Student: The target is ClpS, the Clp protease adapter from Pseudomonas syringae pv. tomato: MHAFSKIRLTFNQDGPQSHEDDSAGIAVQDAKPTLQAPPMYKVVLFNDDYTPMDFVVEVLEVFFNLNRELATKVMLAVHTEGRAVCGLFTRDIAETKAAQVNQYARESQHPLLCEIEKDG

The starting design is an antibody Fv, numbered sequentially along each chain: VH: QVQLVQSGAEVKKPGASVKVSCKASGYTSPNNIINWMRQAPGQGLEWMGWISIKQQLTTYADKFQGRVTFTLDTSISTAYMELSRLRSDDTAVYYCARRSGQNRGGNYKVIWGQGTLVTVSS VL: DVVMTQSPLSLPVTLGQPASISCRSSQSLQLSFGINKLHWYLQKPGQSPQLLIYEASIRASGVPDRFSGSGSGTDFTLKISRVEAEDVGVYYCMQGRQDPRTFGQGTKLEIK

Folding the sequences together gives this model.
């Protein structure tokens, strides 16, 4: 774990999903899968040195609902660190966010890349 | 370490086309942008455009629009620049280049291929 | 297009002495947050260009600390604190603010 995961949202960031294999009171009669948080996915932006900084800020505000101050900080982290996490979501939502950002970037003729990574 | 190795020198007649290859070795970042430049003999550097591998976008300098095409064969980590309807003033050394490392962190640099001389003569 | 103008175009220097190269752009290269998209390259004889300084003032990997860059907006300077024989070549400034990316004419540094 990096002590400086600076632009991460405050969700679970541990490794493999923790499981309570216990289905204690219920498992005997009408067993259900263990109640585990679904796997979470990071949505990540990558620096390319061609996409305007104001466009990156706009993407963060529009698709990730960041206010301008936080969106600016995340954009600067993309610039300086080469990448930054924009948010943490379930897989379906993360995939949708990445697809929307990539489509918007391509329509705007910017090479901005957005990908997802499993969190943990 | 990342290296860019270009195809060998070419001699062409006016009106022909040339296709220069640029093969990457070593690790590349997810957003891999290849720039193309040229340098006429005794002259300065001229930017021709770039290609983004993952976004499938290209940008060409207006001067070359309609005559230049950038393509990729990702299976062999090779980028191509094709210039058509060659003229004598297209004689130059052609370069590919890409970024390596991050803007901060002390590892940022730009890797250039060794250059490909294209001579256009009647 | 952003026009990049270097001076001087020829720079003979005595070994061990400082050198200074000026680059002026026809438009501001400064982005929001004070980041200047001005870069310096050295092309040694018979070689491909190599990056020295990026974003006006940051040394690229492996570049000796005798190279420094300064300036903002439209006026930029590359300095070499003590010229060594290996510094011979042509120096180019390049703007990365907008397409097309453009280079200065070059400054040829020679040992006199």

How does it sit?

Tutor: The heavy chain covers target loops around Tyr50 and Pro111, while the light chain lies against target Met53 and the helix bearing His79. Heavy-chain Arg99 and light-chain Lys37 form salt bridges with target Asp49. All structures and outcomes here are computed, not measured. Each step mutates the template, the best design so far.

Student: Is binding impaired by heavy-chain asparagine 103 to glutamine with light-chain arginine 101 to lysine?

Tutor: The asparagine hydrogen-bonds to target His79, and the arginine rests on target Tyr50. Predicted binding is preserved, so the template stays. Glutamine loses the His79 bonds, suggesting they are dispensable.

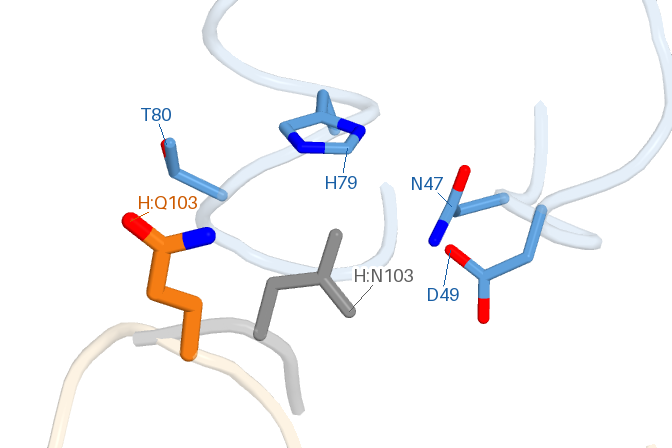
Heavy-chain asparagine 103 (gray) to glutamine (orange), with target His79 and Thr80 (blue). The close-ups each come from a single predicted structure, whose polar contacts are dashed; the text counts only contacts that most of the models share.

Student: Do heavy-chain asparagine 35 to tryptophan, leucine 57 to serine and arginine 104 to glutamine give better affinity?

Tutor: Asparagine contacts target Tyr50, leucine target Gln109 and His110, and arginine target Thr80. Predicted affinity is far poorer. Tryptophan loses a hydrogen bond to Tyr50 and may crowd it, while serine gives up most of leucine's packing.

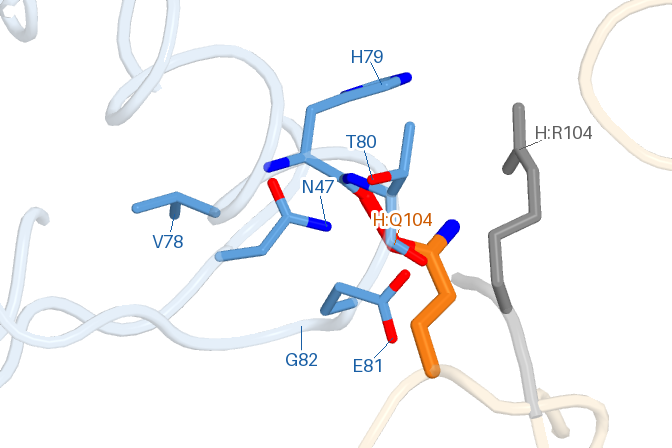
Heavy-chain arginine 104 to glutamine, overlaid near target His79, Thr80 and Glu81.

Student: Tell me if heavy-chain asparagine 35 to valine, leucine 57 to asparagine and asparagine 103 to threonine compromise binding.

Tutor: These positions meet target Tyr50, His110 and His79. Modelled binding is intact, and the template is kept. Valine lies against Tyr50, and the others hydrogen-bond to target backbone. Losing the Tyr50 bond probably doesn't explain the previous drop alone.

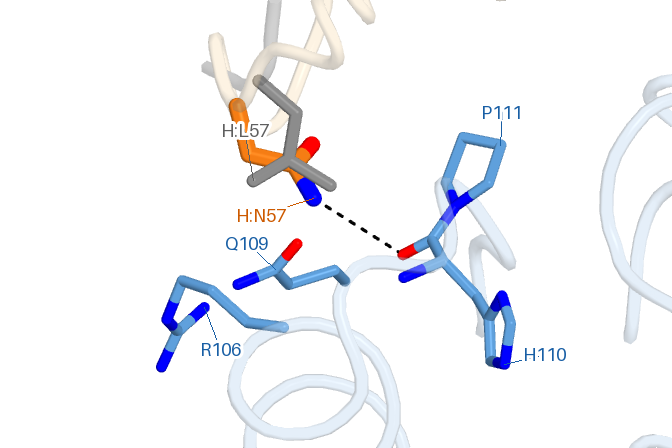
Heavy-chain leucine 57 to asparagine, near target Gln109 and His110.

Student: With heavy-chain glutamine 102 to isoleucine, asparagine 103 to glutamine and glycine 105 to arginine, is binding tightened or loosened?

Tutor: The old glutamine grazes target Glu81 and Gly82, asparagine bonds to target His79, and glycine has no steady partner. Binding is predicted to tighten, and this becomes the template. Isoleucine nestles against target Phe46, Gly82 and Arg83, while arginine pairs backbones with target Thr80. Either could help, but neither is isolated.

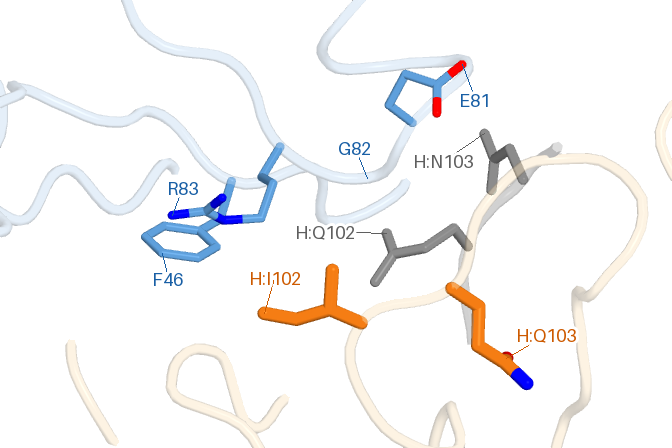
Heavy-chain glutamine 102 to isoleucine and asparagine 103 to glutamine, overlaid near target Phe46, Gly82 and Arg83.

Student: How would the binder fare with heavy-chain proline 30 to arginine, leucine 57 to asparagine and arginine 99 to histidine?

Tutor: The originals contact target Phe46, His110 and Asp49, respectively. It is predicted to be on par, leaving the template unchanged. The pose shifts, and new salt bridges from heavy-chain Arg30 to target Glu115 and Glu117 may offset the one lost at Asp49.

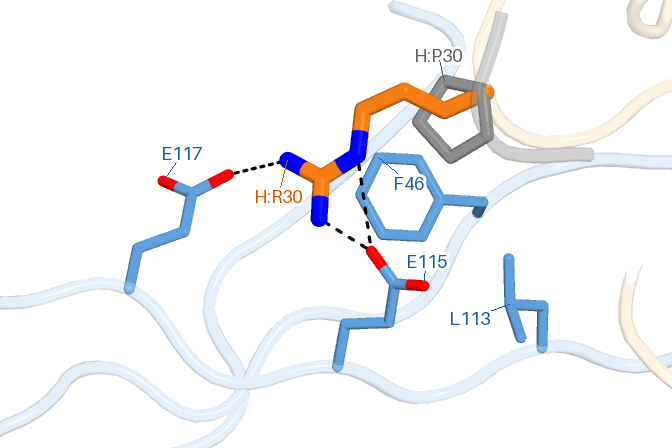
Heavy-chain proline 30 to arginine, near target Phe46, Glu115 and Glu117.

Student: Is binding impaired by heavy-chain glutamine 103 to tyrosine, with light-chain glycine 96 to valine and arginine 101 to lysine?

Tutor: Glutamine skims target Gly82, glycine skims target Asp49, and arginine meets target Tyr50. Predicted binding is severely impaired. Tyrosine reaches target Phe46, Gly82 and Arg83, apparently displacing heavy-chain Ile102 from the last two. Heavy-chain Arg99 also loses its salt bridge, perhaps crowded by valine.

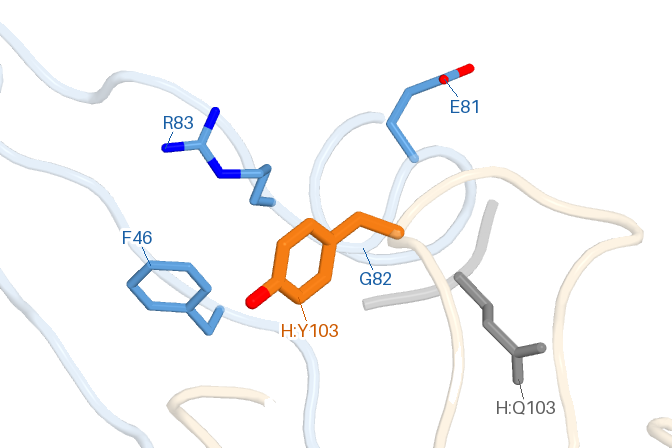
Heavy-chain glutamine 103 to tyrosine, near target Phe46, Gly82 and Arg83.

Student: Do heavy-chain threonine 28 to serine and tyrosine 108 to lysine give better affinity?

Tutor: Threonine makes no lasting contact, and tyrosine hydrogen-bonds to target Asp49. Computed affinity is better, and both mutations join the template. Serine stays off the target, so the likelier cause, though not isolated, is lysine's positive charge, which adds a salt bridge to Asp49.

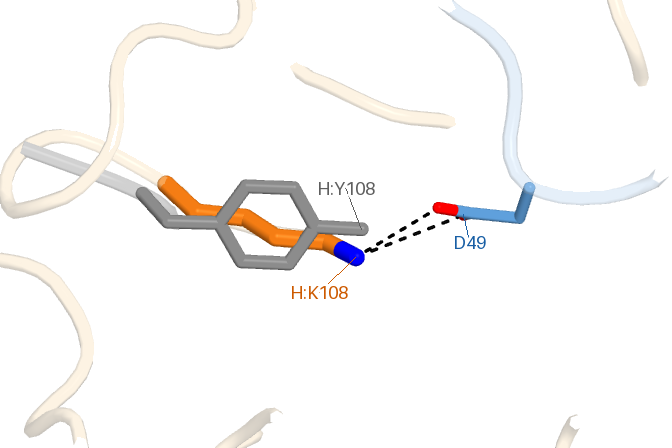
Heavy-chain tyrosine 108 to lysine, near target Asp49.

Student: Tell me if heavy-chain arginine 99 to proline and light-chain aspartate 99 to leucine compromise binding.

Tutor: Arginine pairs with target Asp49, and aspartate brushes target Tyr50. Modelled binding is compromised. Leucine settles on Tyr50, but proline forfeits the salt bridge and heavy-chain Asn31 loses contacts. Either mutation could be responsible.

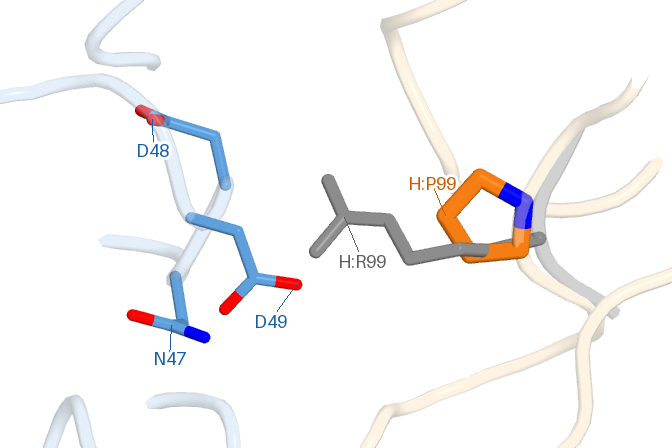
Heavy-chain arginine 99 to proline, near target Asp48 and Asp49.

Student: Do heavy-chain proline 30 to glycine and glutamine 56 to arginine, with light-chain arginine 101 to valine, tighten or loosen binding?

Tutor: Proline rests on target Phe46, glutamine has no partner, and the light-chain arginine meets target Tyr50. Predicted binding is about the same, so the template stands. Both contacts fade, perhaps offset by new hydrogen bonds from heavy-chain Asn31 to target Asp48 and Pro111.

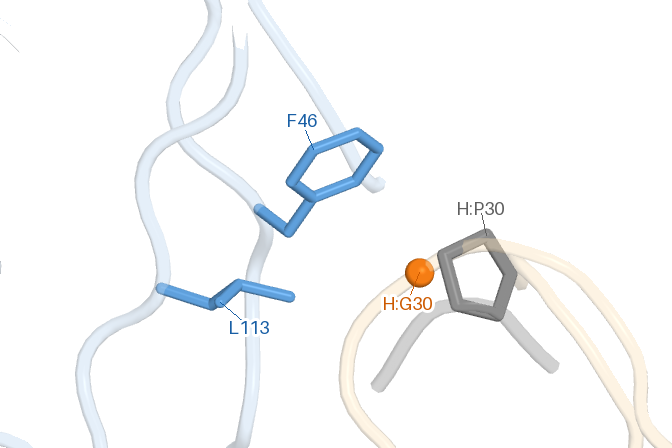
Heavy-chain proline 30 to glycine, near target Phe46 and Leu113.

Student: How would the binder fare with heavy-chain serine 52 to isoleucine and lysine 54 to aspartate?

Tutor: Serine grazes target Pro111, while lysine lies on target Leu113 and pairs with target Glu115. It is predicted to fare far worse than the template. Isoleucine presses on target Arg106 and Pro111, and aspartate loses the salt bridge. Crowding or charge reversal could explain it.

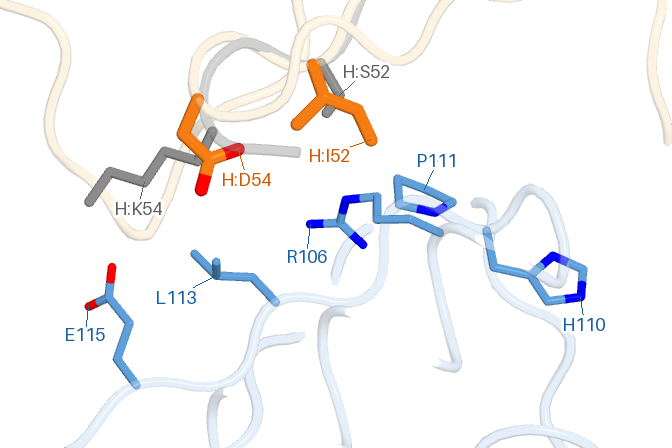
Heavy-chain serine 52 to isoleucine and lysine 54 to aspartate, near target Pro111, Leu113 and Glu115.

Student: Is binding impaired by heavy-chain glutamine 56 to arginine and arginine 99 to proline, plus light-chain arginine 101 to proline?

Tutor: Only the original arginines engage the target, at Asp49 and Tyr50. Predicted binding is preserved, and the template stays. None of the replacements makes steady contact, so losing this Asp49 bridge need not be costly. The contacts don't clearly explain why the earlier proline design fares worse.

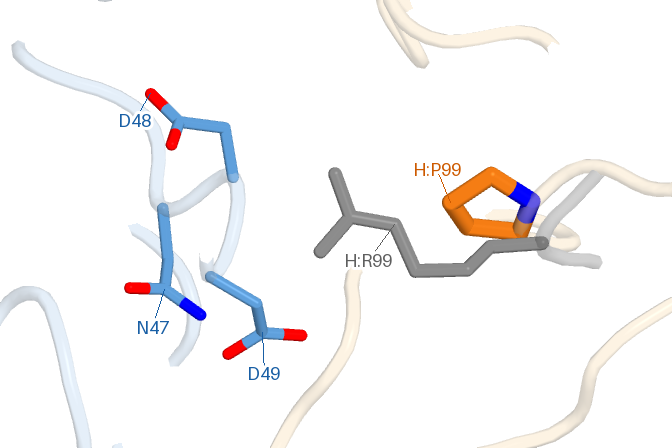
Heavy-chain arginine 99 to proline, near target Asn47 and Asp49.

Student: Do heavy-chain proline 30 to glycine, isoleucine 34 to methionine and glutamine 56 to arginine give better affinity?

Tutor: Only proline touches the target, at Phe46. Predicted affinity is better, making this the template. Heavy-chain Asn31 gains the same bonds as in the earlier glycine design, so those alone don't explain it. Methionine may act indirectly, or keeping light-chain Arg101 may matter.

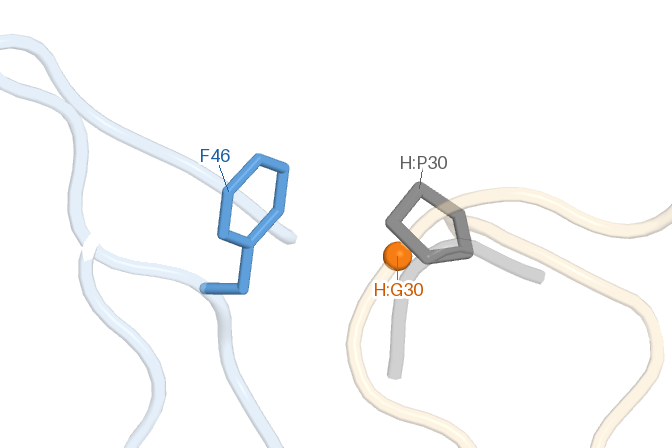
Heavy-chain proline 30 to glycine, near target Phe46.

Student: Tell me if heavy-chain serine 52 to alanine, with light-chain serine 32 to proline and isoleucine 58 to leucine, compromises binding.

Tutor: Only the heavy-chain serine brushes the target, at Pro111. Modelled binding is intact, and the template stays. The replacements make glancing contact at most, probably too little to matter.

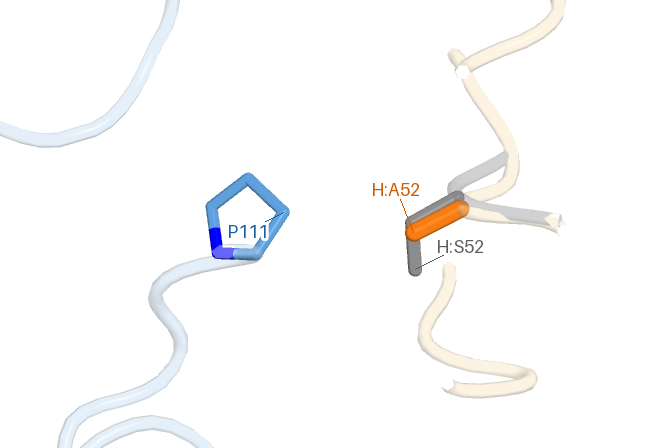
Heavy-chain serine 52 to alanine, near target Pro111.

Student: With heavy-chain isoleucine 33 to histidine and glutamine 55 to isoleucine, plus light-chain isoleucine 35 to threonine, is binding tightened or loosened?

Tutor: The original heavy-chain isoleucine meets target Asp48, Tyr50 and Pro111, glutamine hydrogen-bonds to target Asn102, Arg106 and Leu112, and the light-chain isoleucine covers target Met53 and His79. Predicted binding loosens greatly. Histidine keeps its contacts, so the lost hydrogen bonds and threonine's poor packing are likelier causes.

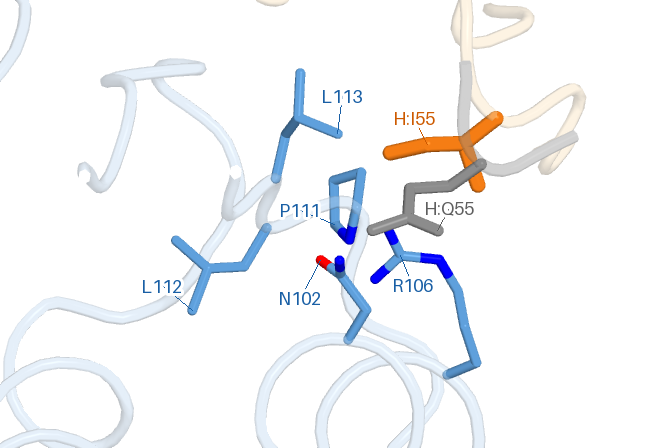
Heavy-chain glutamine 55 to isoleucine, near target Asn102, Arg106 and Leu112.

Student: How would the binder fare with light-chain phenylalanine 33 to isoleucine, isoleucine 35 to asparagine and lysine 37 to glutamine?

Tutor: Phenylalanine lies on target Thr72, Met75 and Leu76, isoleucine on target Met53 and His79, and lysine pairs with target Asp49. Binding is expected to be worse. The new isoleucine reaches Met53 and Leu76, but packing thins overall and the salt bridge disappears, both plausible costs.

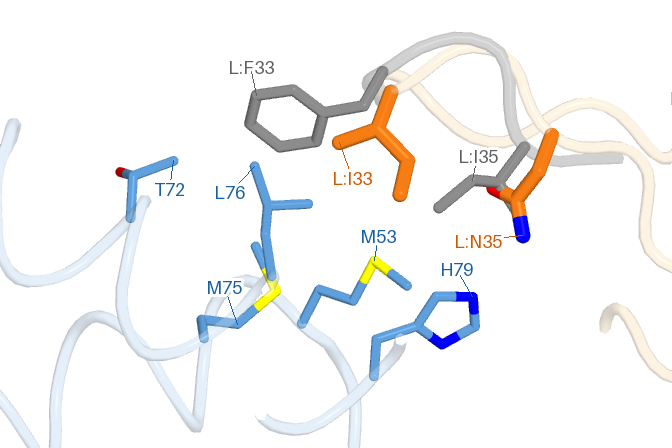
Light-chain phenylalanine 33 to isoleucine and isoleucine 35 to asparagine, near target Met53, Leu76 and His79.

Student: Which design comes out best?

Tutor: This one, predicted to bind far better than the start: VH: QVQLVQSGAEVKKPGASVKVSCKASGYSSGNNIMNWMRQAPGQGLEWMGWISIKQRLTTYADKFQGRVTFTLDTSISTAYMELSRLRSDDTAVYYCARRSGIQRRGNKKVIWGQGTLVTVSS VL: DVVMTQSPLSLPVTLGQPASISCRSSQSLQLSFGINKLHWYLQKPGQSPQLLIYEASIRASGVPDRFSGSGSGTDFTLKISRVEAEDVGVYYCMQGRQDPRTFGQGTKLEIK

It carries heavy-chain Ser28, Gly30, Met34, Arg56, Ile102, Gln103, Arg105 and Lys108.

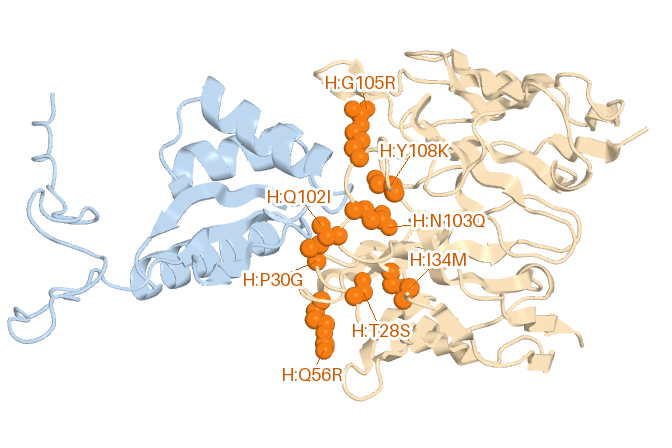
The final complex, with target pale blue, binder pale orange and mutated side chains as orange spheres.

Student: What does this target want?

Tutor: The predictions favor positive charge around target Asp49, from heavy-chain Lys108 and light-chain Lys37, and beside target Glu115, from heavy-chain Lys54. They favor hydrophobic side chains at heavy-chain 102, against target Phe46, and at light-chain 33 and 35, against the target's helices. Heavy-chain Ile33 and Trp50 cover target Tyr50 and Pro111, while heavy-chain Gln55 supplies hydrogen bonds. The predictions disfavor bulk at heavy-chain 35 and 52, an aromatic at heavy-chain 103 and an acid at heavy-chain 54, though each preference is inferred from grouped mutations.